The target is a PemK-like protein from the Terrabacteria group.

Target sequence: MVSQGDIFYVNFNPSRGHEQMNRRPAIALSNDLVCQTSNMTIVAPISSTERNFPMYHRLNSSQTIHGKVLLDQTIALDLRARHVTDEAIVDHVSREELEEIITLYKLLFSIDDE

Starting minibinder sequence: MLTRREQLERNVRRTVNFLRKIMRSKLEANGLGPLIEDQEETIDRELREWAREALASGKPVDRDDVGEAAERTWAVVRREAERLKRERGLQ

Here is the predicted structure of the unmutated complex.
């Protein structure tokens, strides 16, 4: 079962069936209790892009998966409907790094002053 | 409906406000949280300079411009914060 902070492979476009070339690494961001009750998990893709942007977080505690978490490109997915199992989990981030990621992600929702 | 110039001014102002929050978040993430208040003047100075350049260019602000602004500002802020941390004997 994918938990918050796990890094796993998922097909972002399953409407085309079993397209193995569309499996991309992603990180689970939403709270586990919320996911258990709603069946929806907010995930962000992980990319090897060299492009810099303040909402791209470079992974720093993962063991095998490297790259940047694209926090401006999150999507909510029903992982059970996509048949994502424990076999898809390939890495995770430390609690400290997860806190950094979530703190940065919350800035997307900051409200500007006039 | 805003003019093109008004749209640019609004976007530059919004970018500055957002990047100020990003700089504070980066200081926290790098163990420099206690120095955030000391860095406010540096953050404001660097972002005002970027804003002046962006307004003078007249071009719309895009993702690469924001990324470059963030990296440029952070380079100065981090260097000054780390210098101050050493001067004060902080861990």
């Amino acid at each position: 079962m994918v938990s918050q902070g796990d890094i796993f492979y998922v097909n972002f476009n399953p409407s085309r069936g079993h397209e193995q070339m569309n499996r991309r690494p992603a990180i689970a961001l939403s709270n586990d209790l919320v996911c258990q009750t709603s069946n929806m998990t907010i995930v962000a893709p992980i990319s090897s892009t060299e492009r810099n942007f303040p909402m791209y977080h470079r992974l720093n505690s993962s063991q095998t998966i490297h790259g940047k978490v694209l926090l401006d490109q999150t999507i909510a997915l029903d992982l059970r409907a996509r048949h994502v199992t424990d076999e898809a989990i390939v890495d995770h981030v430390s609690r400290e790094e997860l806190e950094e990621i979530i703190t940065l992600y919350k800035l997307l929702f900051s409200i500007d002053d006039e | 409906m805003l003019t093109r110039r008004e749209q640019l001014e609004r976007n530059v102002r919004r970018t500055v406000n957002f990047l100020r929050k990003i700089m504070r978040s980066k200081l926290e993430a790098n163990g420099l949280g206690p120095l955030i208040e000391d860095q406010e003047e540096t953050i404001d100075r660097e972002l005002r300079e970027w804003a002046r350049e962006a307004l003078a260019s007249g071009k719309p602000v895009d993702r690469d411009d924001v990324g470059e602004a963030a990296e440029r500002t952070w380079a100065v802020v981090r260097r000054e914060a780390e210098r101050l941390k050493r001067e004060r004997g902080l861990q």

Nothing here rests on measurement, as all structures and effects on binding are predictions.

## Round 1: R13H, I22Y, A29T

The swaps R13H, I22Y and A29T were made in helix 1 of the starting binder, and predicted binding improved. I22 had rested against target P54 and L107; the larger tyrosine kept both and also reached L104. H13 formed a hydrogen bond with target E114, which R13 had only grazed, and T29 added target T103 to an existing contact with E100. Fuller coverage of the nonpolar proline and leucine surface plausibly helped, although no swap was tested alone. This design became the reference, the basis for further swaps and comparisons.

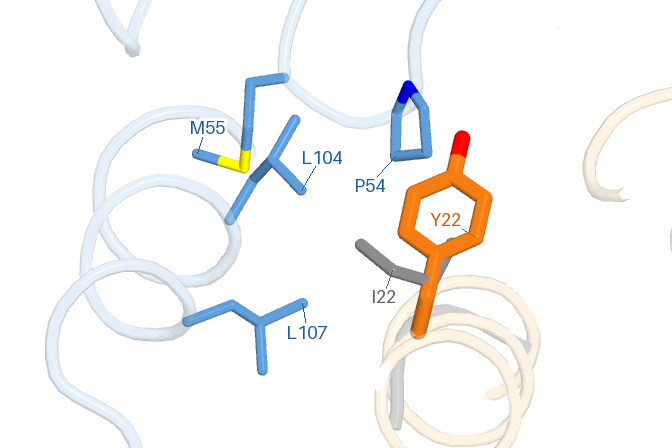
I22Y beside target P54, M55, L104 and L107, with the old side chain in gray, the new one in orange and target residues in blue. These views use one predicted model apiece and draw its polar contacts as dashes; some don't hold up in repeat predictions, and the text doesn't count them.

## Round 2: N17K, S25W, T29A

Helix 1 next received N17K, S25W and the reversion T29A, a combination the calculation favored. The small S25 had scarcely reached the target. W25 lay across target E100, T103, L104 and L107 and hydrogen-bonded to T103. An indole offers a broad nonpolar face and a hydrogen-bond donor, which probably suits this partly polar helix surface. K17 gave up a hydrogen bond to target E114 and A29 lost target T103, so tryptophan is the likeliest contributor, though it was not isolated. All three swaps entered the reference.

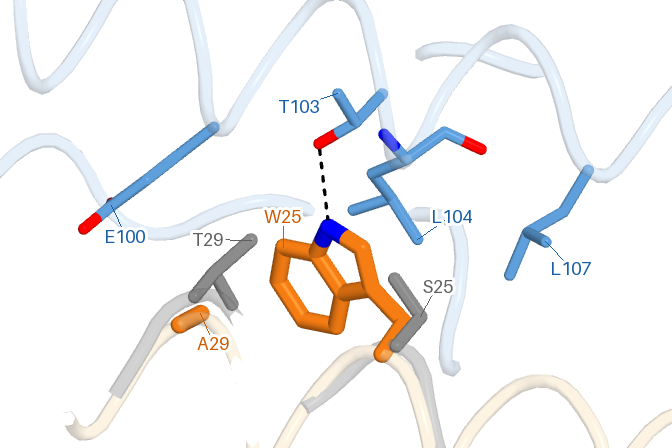
S25W and T29A with target E100, T103, L104 and L107.

## Round 3: Y22F, V66A, E71D

With Y22F in helix 1 and V66A and E71D in helix 3, predicted affinity decreased. F22 retained all of the tyrosine's partners, and D71 hydrogen-bonded to target N52 where E71 had leaned against it. The clearest loss was at binder position 66: valine had covered target F53 and P54, whereas alanine reached only F53. Thinner nonpolar packing may therefore explain the result. The reference was kept.

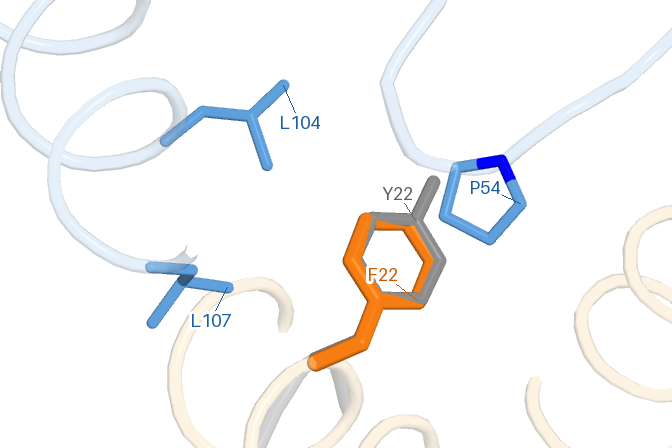
Y22F with target P54, L104 and L107.

## Round 4: Y22F, W25N, R63I

Y22F and W25N in helix 1, together with R63I in helix 3, were strongly disfavored by the calculation. The variant could not be placed reliably on the target, so only the old contacts offer clues. Asparagine is too small to cover the helix surface beneath W25. Isoleucine cannot reproduce the hydrogen bond from the binder's R63 to target Y56. Either loss could have mattered, and none of the swaps was retained.

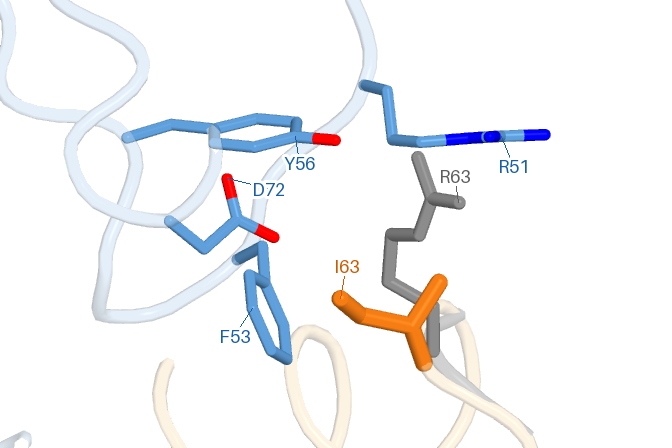
R63I overlaid on the reference pose, with target R51, F53, Y56 and D72.

## Round 5: F18D, L19F, Y22W

Combining F18D, L19F and Y22W in helix 1 greatly reduced predicted binding, and no trustworthy complex emerged. In the reference, F18 sat against target P54, M55 and L107, a nonpolar patch where burying an aspartate would probably be costly. W22 may also have been too bulky for the tyrosine's site. L19 had only brushed target P54, making its swap harder to interpret. The reference stood.

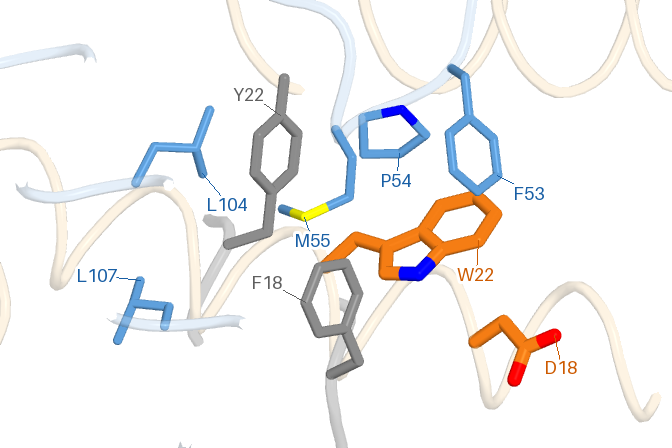
Y22W and F18D with target F53, P54, M55, L104 and L107.

## Round 6: K17R, Y22R, R63F

K17R and Y22R in helix 1 were paired with R63F in helix 3. Predicted affinity decreased sharply, and the binding arrangement was uncertain. Y22R brought a charge to a position facing target P54, L104 and L107, none of which could compensate for it. R63F did the reverse, removing a charged hydrogen-bond donor next to target Y56. Both seem more disruptive than the conservative K17R at the rim of the interface. The variant was discarded.

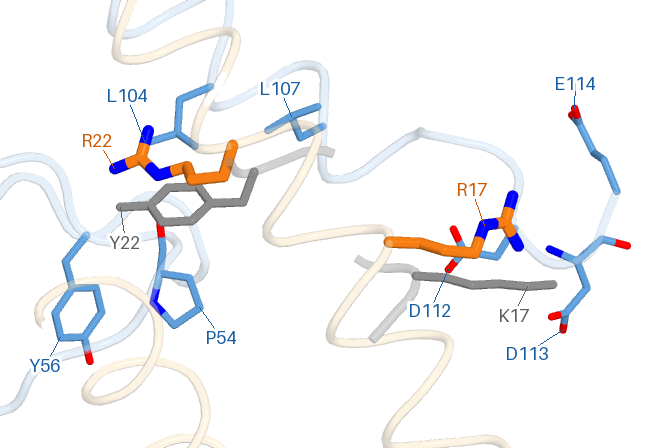
Y22R and K17R with target P54, L104, L107, D112 and E114.

## Round 7: R63H, A70H, E71D

The calculation strongly disfavored the helix 3 swaps R63H, A70H and E71D. H63 still touched target R51 and F53 but lost both packing and hydrogen bonding with Y56. H70 remained against target P54, placing a ring where a methyl group had been. Around that proline, binder F18 lost contact, L19 gained it and Y22 found a backbone hydrogen bond. Crowding at P54 and the loss of target Y56 may have outweighed these gains. The reference did not change.

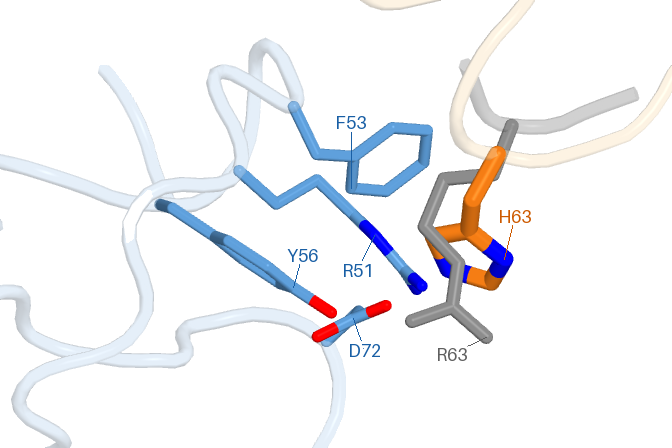
R63H with target R51, F53, Y56 and D72.

## Round 8: K17N, D64Q, G67Y

When K17N in helix 1 accompanied D64Q and G67Y in helix 3, predicted binding was reduced. Several contacts were nevertheless gained: Y67 settled against target N52 and F53, N17 met target D112, and binder R63 formed a salt bridge with target D72. However, neutral Q64 lost the salt bridge to target R51, and binder A70 parted from target P54. The added contacts apparently did not repay such losses, and the swaps were dropped.

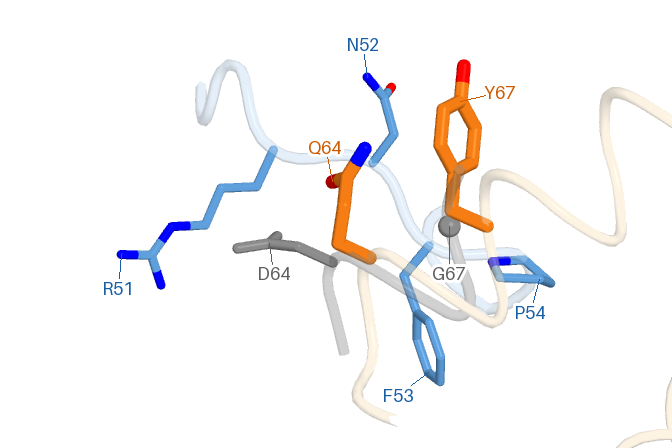
G67Y and D64Q with target R51, N52, F53 and P54.

## Round 9: Y22I, W25Y, D44N

Y22I and W25Y in helix 1, plus D44N in helix 2, produced a large decrease in predicted affinity. No dependable pose was found. Since D44 had no consistent target partner, the helix 1 swaps are the likelier causes. Isoleucine at position 22 had not reached target L104 in the starting design, and tyrosine at 25 has a smaller ring than tryptophan and a differently placed donor. The reference kept Y22 and W25.

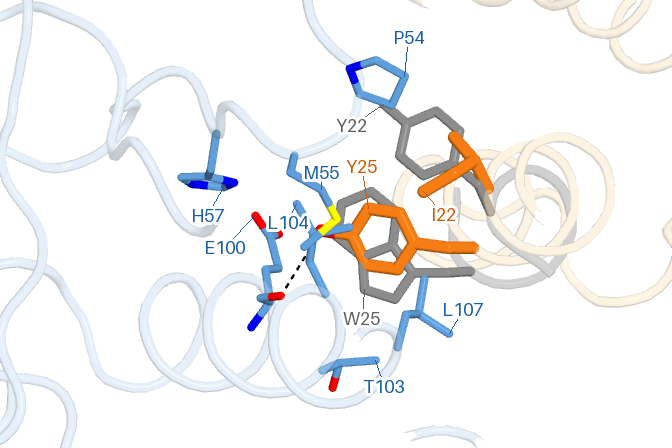
W25Y and Y22I with target P54, E100, T103, L104 and L107.

## Round 10: E9R, R63K, E71L

E9R in helix 1 was combined with R63K and E71L in helix 3, and predicted affinity increased. K63 preserved the contacts with target R51, F53 and Y56, including the Y56 hydrogen bond, and added a salt bridge to D72. That pairing may offset the continued closeness of the positively charged target R51. L71 lay against target N52 as glutamate had, while binder K17 gained firmer contact with target E114. R9 found no lasting partner. The individual contributions were not separated, and all three swaps passed into the reference.

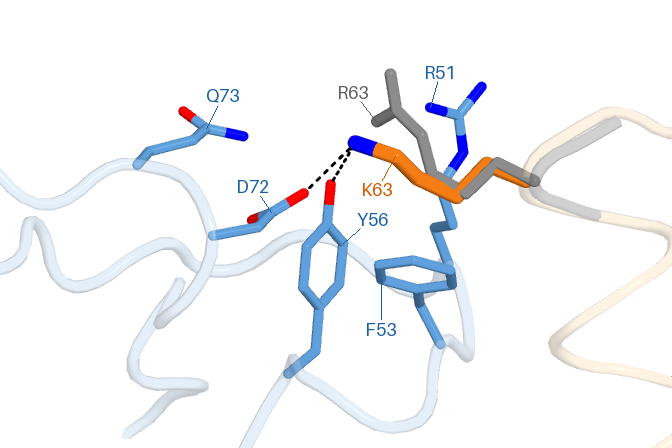
R63K with target R51, F53, Y56, D72 and Q73.

## Round 11: K21E, W25R, K63E

After K21E and W25R in helix 1 and K63E in helix 3, predicted binding was greatly reduced, with no well-defined complex. In the reference, K21 paired with target D112 and hydrogen-bonded to S110, while K63 paired with target D72. Reversing both charges would be expected to turn attraction into repulsion. R25 might in principle pair with target E100, but it lacks the indole that covered L104 and L107. The swaps were rejected.

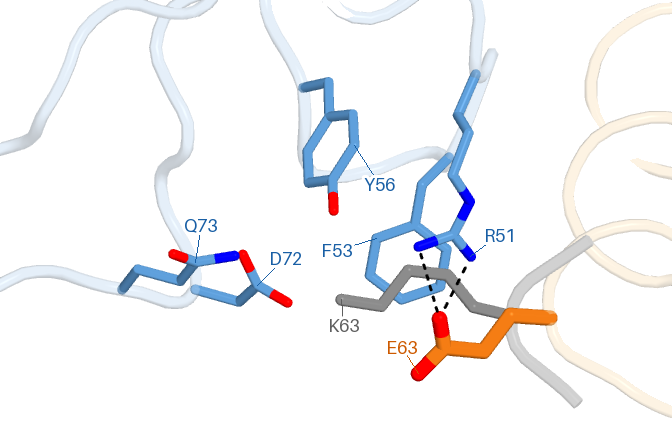
K63E with target R51, F53, Y56, D72 and Q73.

## Round 12: Y22L, K63N, D64N

The set of Y22L in helix 1 and K63N and D64N in helix 3 was heavily disfavored by the calculation, which left the binder's position unresolved. The two asparagines removed complementary charges, since K63 had paired with target D72 and D64 with target R51. Leucine kept position 22 nonpolar but shortened its reach. Lost salt bridges and reduced coverage could both have contributed. The reference was retained.

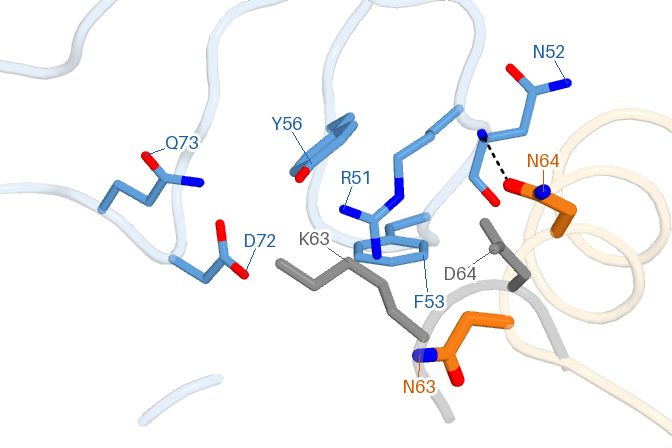
K63N and D64N with target R51, N52, F53, Y56 and D72.

## Round 13: Y22F, G67D, A70N

Y22F in helix 1 was tried with G67D and A70N in helix 3, and predicted affinity decreased steeply. The contacts do not explain this well. F22 still met target P54, L104 and L107, N70 still touched P54, and D67 rested on target N52. Placing larger polar groups close to the target loop may have carried a desolvation cost, and a role for the missing tyrosine hydroxyl cannot be excluded. Nothing was carried forward.

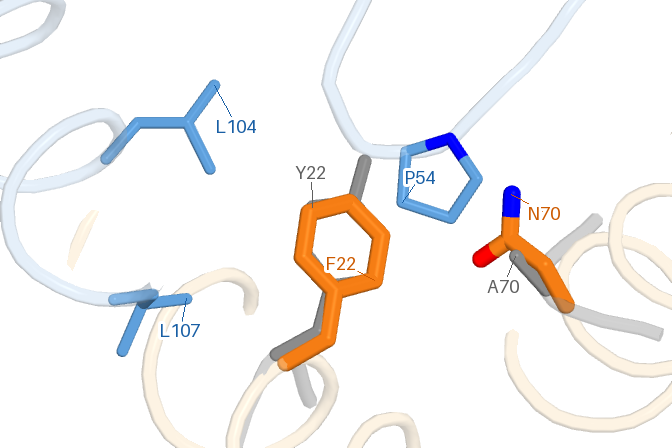
Y22F and A70N with target P54, L104 and L107.

## Round 14: K63L, V66D, A70I

Helix 3 received K63L, V66D and A70I. Predicted binding was much reduced, and the modelled pose was too uncertain to interpret. Leucine cannot make the lysine's polar links to target Y56 and D72. D66 introduced a charge where valine had covered the nonpolar target F53 and P54, and I70 added bulk beside the same proline. Any of these mismatches could have been responsible, and the reference remained in place.

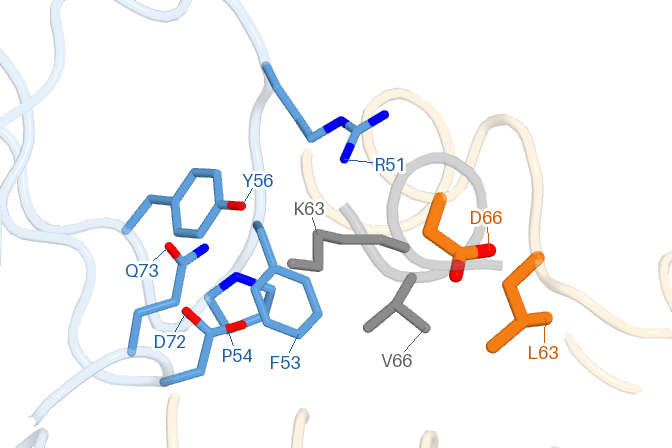
K63L and V66D overlaid on the reference pose, with target R51, F53, P54, Y56 and D72.

## Round 15: L19K, A29N, V66A

L19K and A29N in helix 1, made alongside V66A in helix 3, were strongly disfavored by the calculation. Neither K19 nor A66 held a stable target contact, and binder F18 came away from target P54 and M55. New polar links appeared, including a hydrogen bond from N29 to target E100 and a salt bridge from binder E68 to target R51. These seem to have been poor compensation for the nonpolar packing lost around P54. The variant was set aside.

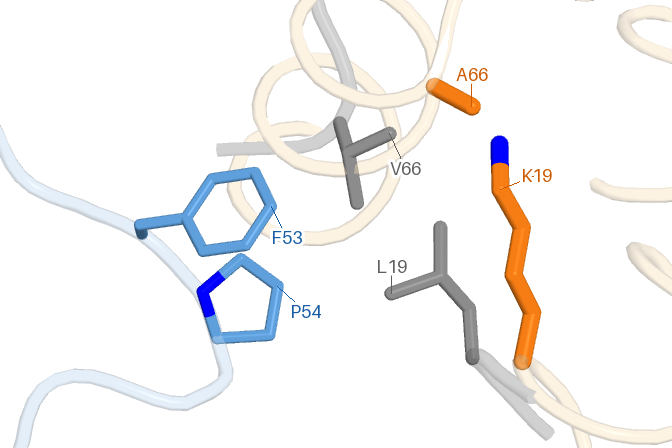
V66A and L19K with target F53 and P54.

## Round 16: K17V, F18Q, K21R

With K17V, F18Q and K21R in helix 1, predicted affinity decreased greatly, and no reliable binding mode was obtained. Valine could not maintain the salt bridge from K17 to target E114, and glutamine replaced the ring lying on target P54 and M55 with a polar amide. K21R preserved the charge facing target D112, so it appears the mildest swap, though its own effect is unknown. The reference was unaltered.

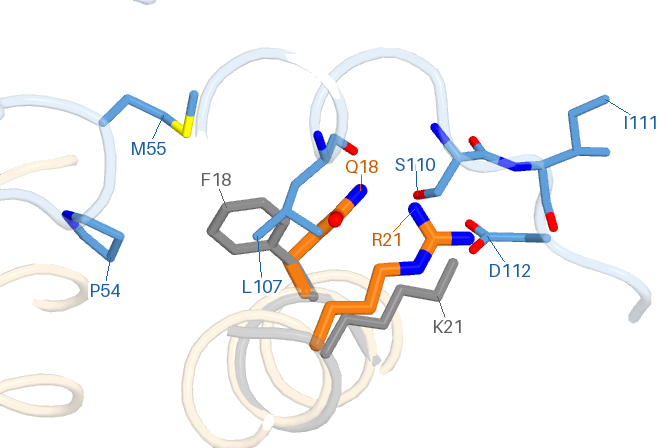
K21R and F18Q overlaid on the reference pose, with target P54, M55, L107, S110 and D112.

## Round 17: K17N, V66D, G67Q

K17N in helix 1 joined V66D and G67Q in helix 3, and predicted binding was sharply reduced. As in round 14, a variant with aspartate in place of the valine facing target F53 and P54 had no credible pose. Glutamine also added a side chain where glycine had lain close to that loop, and N17 removed the charge paired with target E114. The repeated result casts suspicion on V66D without isolating it. These swaps were not adopted.

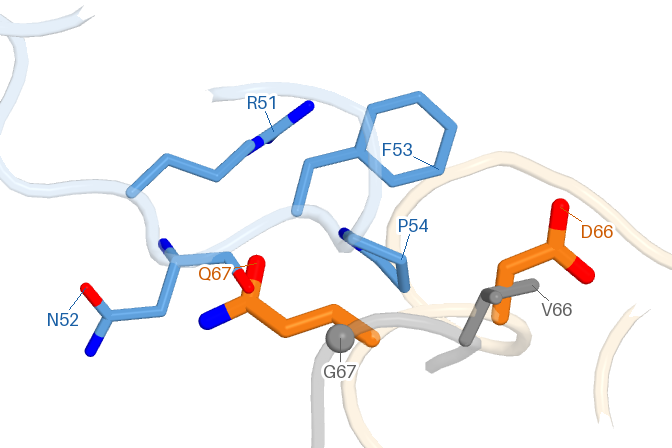
G67Q and V66D with target R51, N52, F53 and P54.

## The final design and the target's preferences

The best design was the reference established in round 10. It carried E9R, R13H, N17K, I22Y, S25W, R63K and E71L, its interface was modelled with confidence, and its predicted binding was greatly improved over the start.

Final sequence: MLTRREQLRRNVHRTVKFLRKYMRWKLEANGLGPLIEDQEETIDRELREWAREALASGKPVDKDDVGEAALRTWAVVRREAERLKRERGLQ

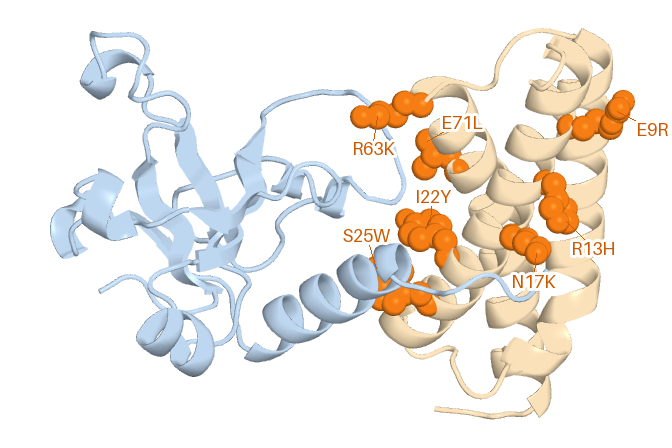
The whole final complex, with the target in pale blue, the binder in pale orange and side chains that differ from the start as orange spheres.

Because swaps always came in groups, preferences at single positions are inferences. On binder helix 1, the predictions favor three aromatic residues: F18 against target P54 and M55, Y22 spanning target P54, L104 and L107, and W25 along the target helix with a hydrogen bond to T103. Beside them, lysines at binder positions 17 and 21 complement the target's acidic tail at D112 and E114.

On helix 3, the predictions favor opposite charges side by side, with K63 engaging target D72 and Y56 and D64 engaging target R51. They also favor a compact surface against the target loop from N52 to P54, supplied by V66, G67 and A70, with leucine accepted at 71.

The changes to avoid, according to the calculation, are charged or strongly polar replacements for F18, Y22, W25 and V66, smaller side chains at 22, 25 and 66, added bulk at 67 and 70, and removal or reversal of the salt-bridging charges. Extra polar contacts did not rescue predicted binding in designs that gave up packing on target P54.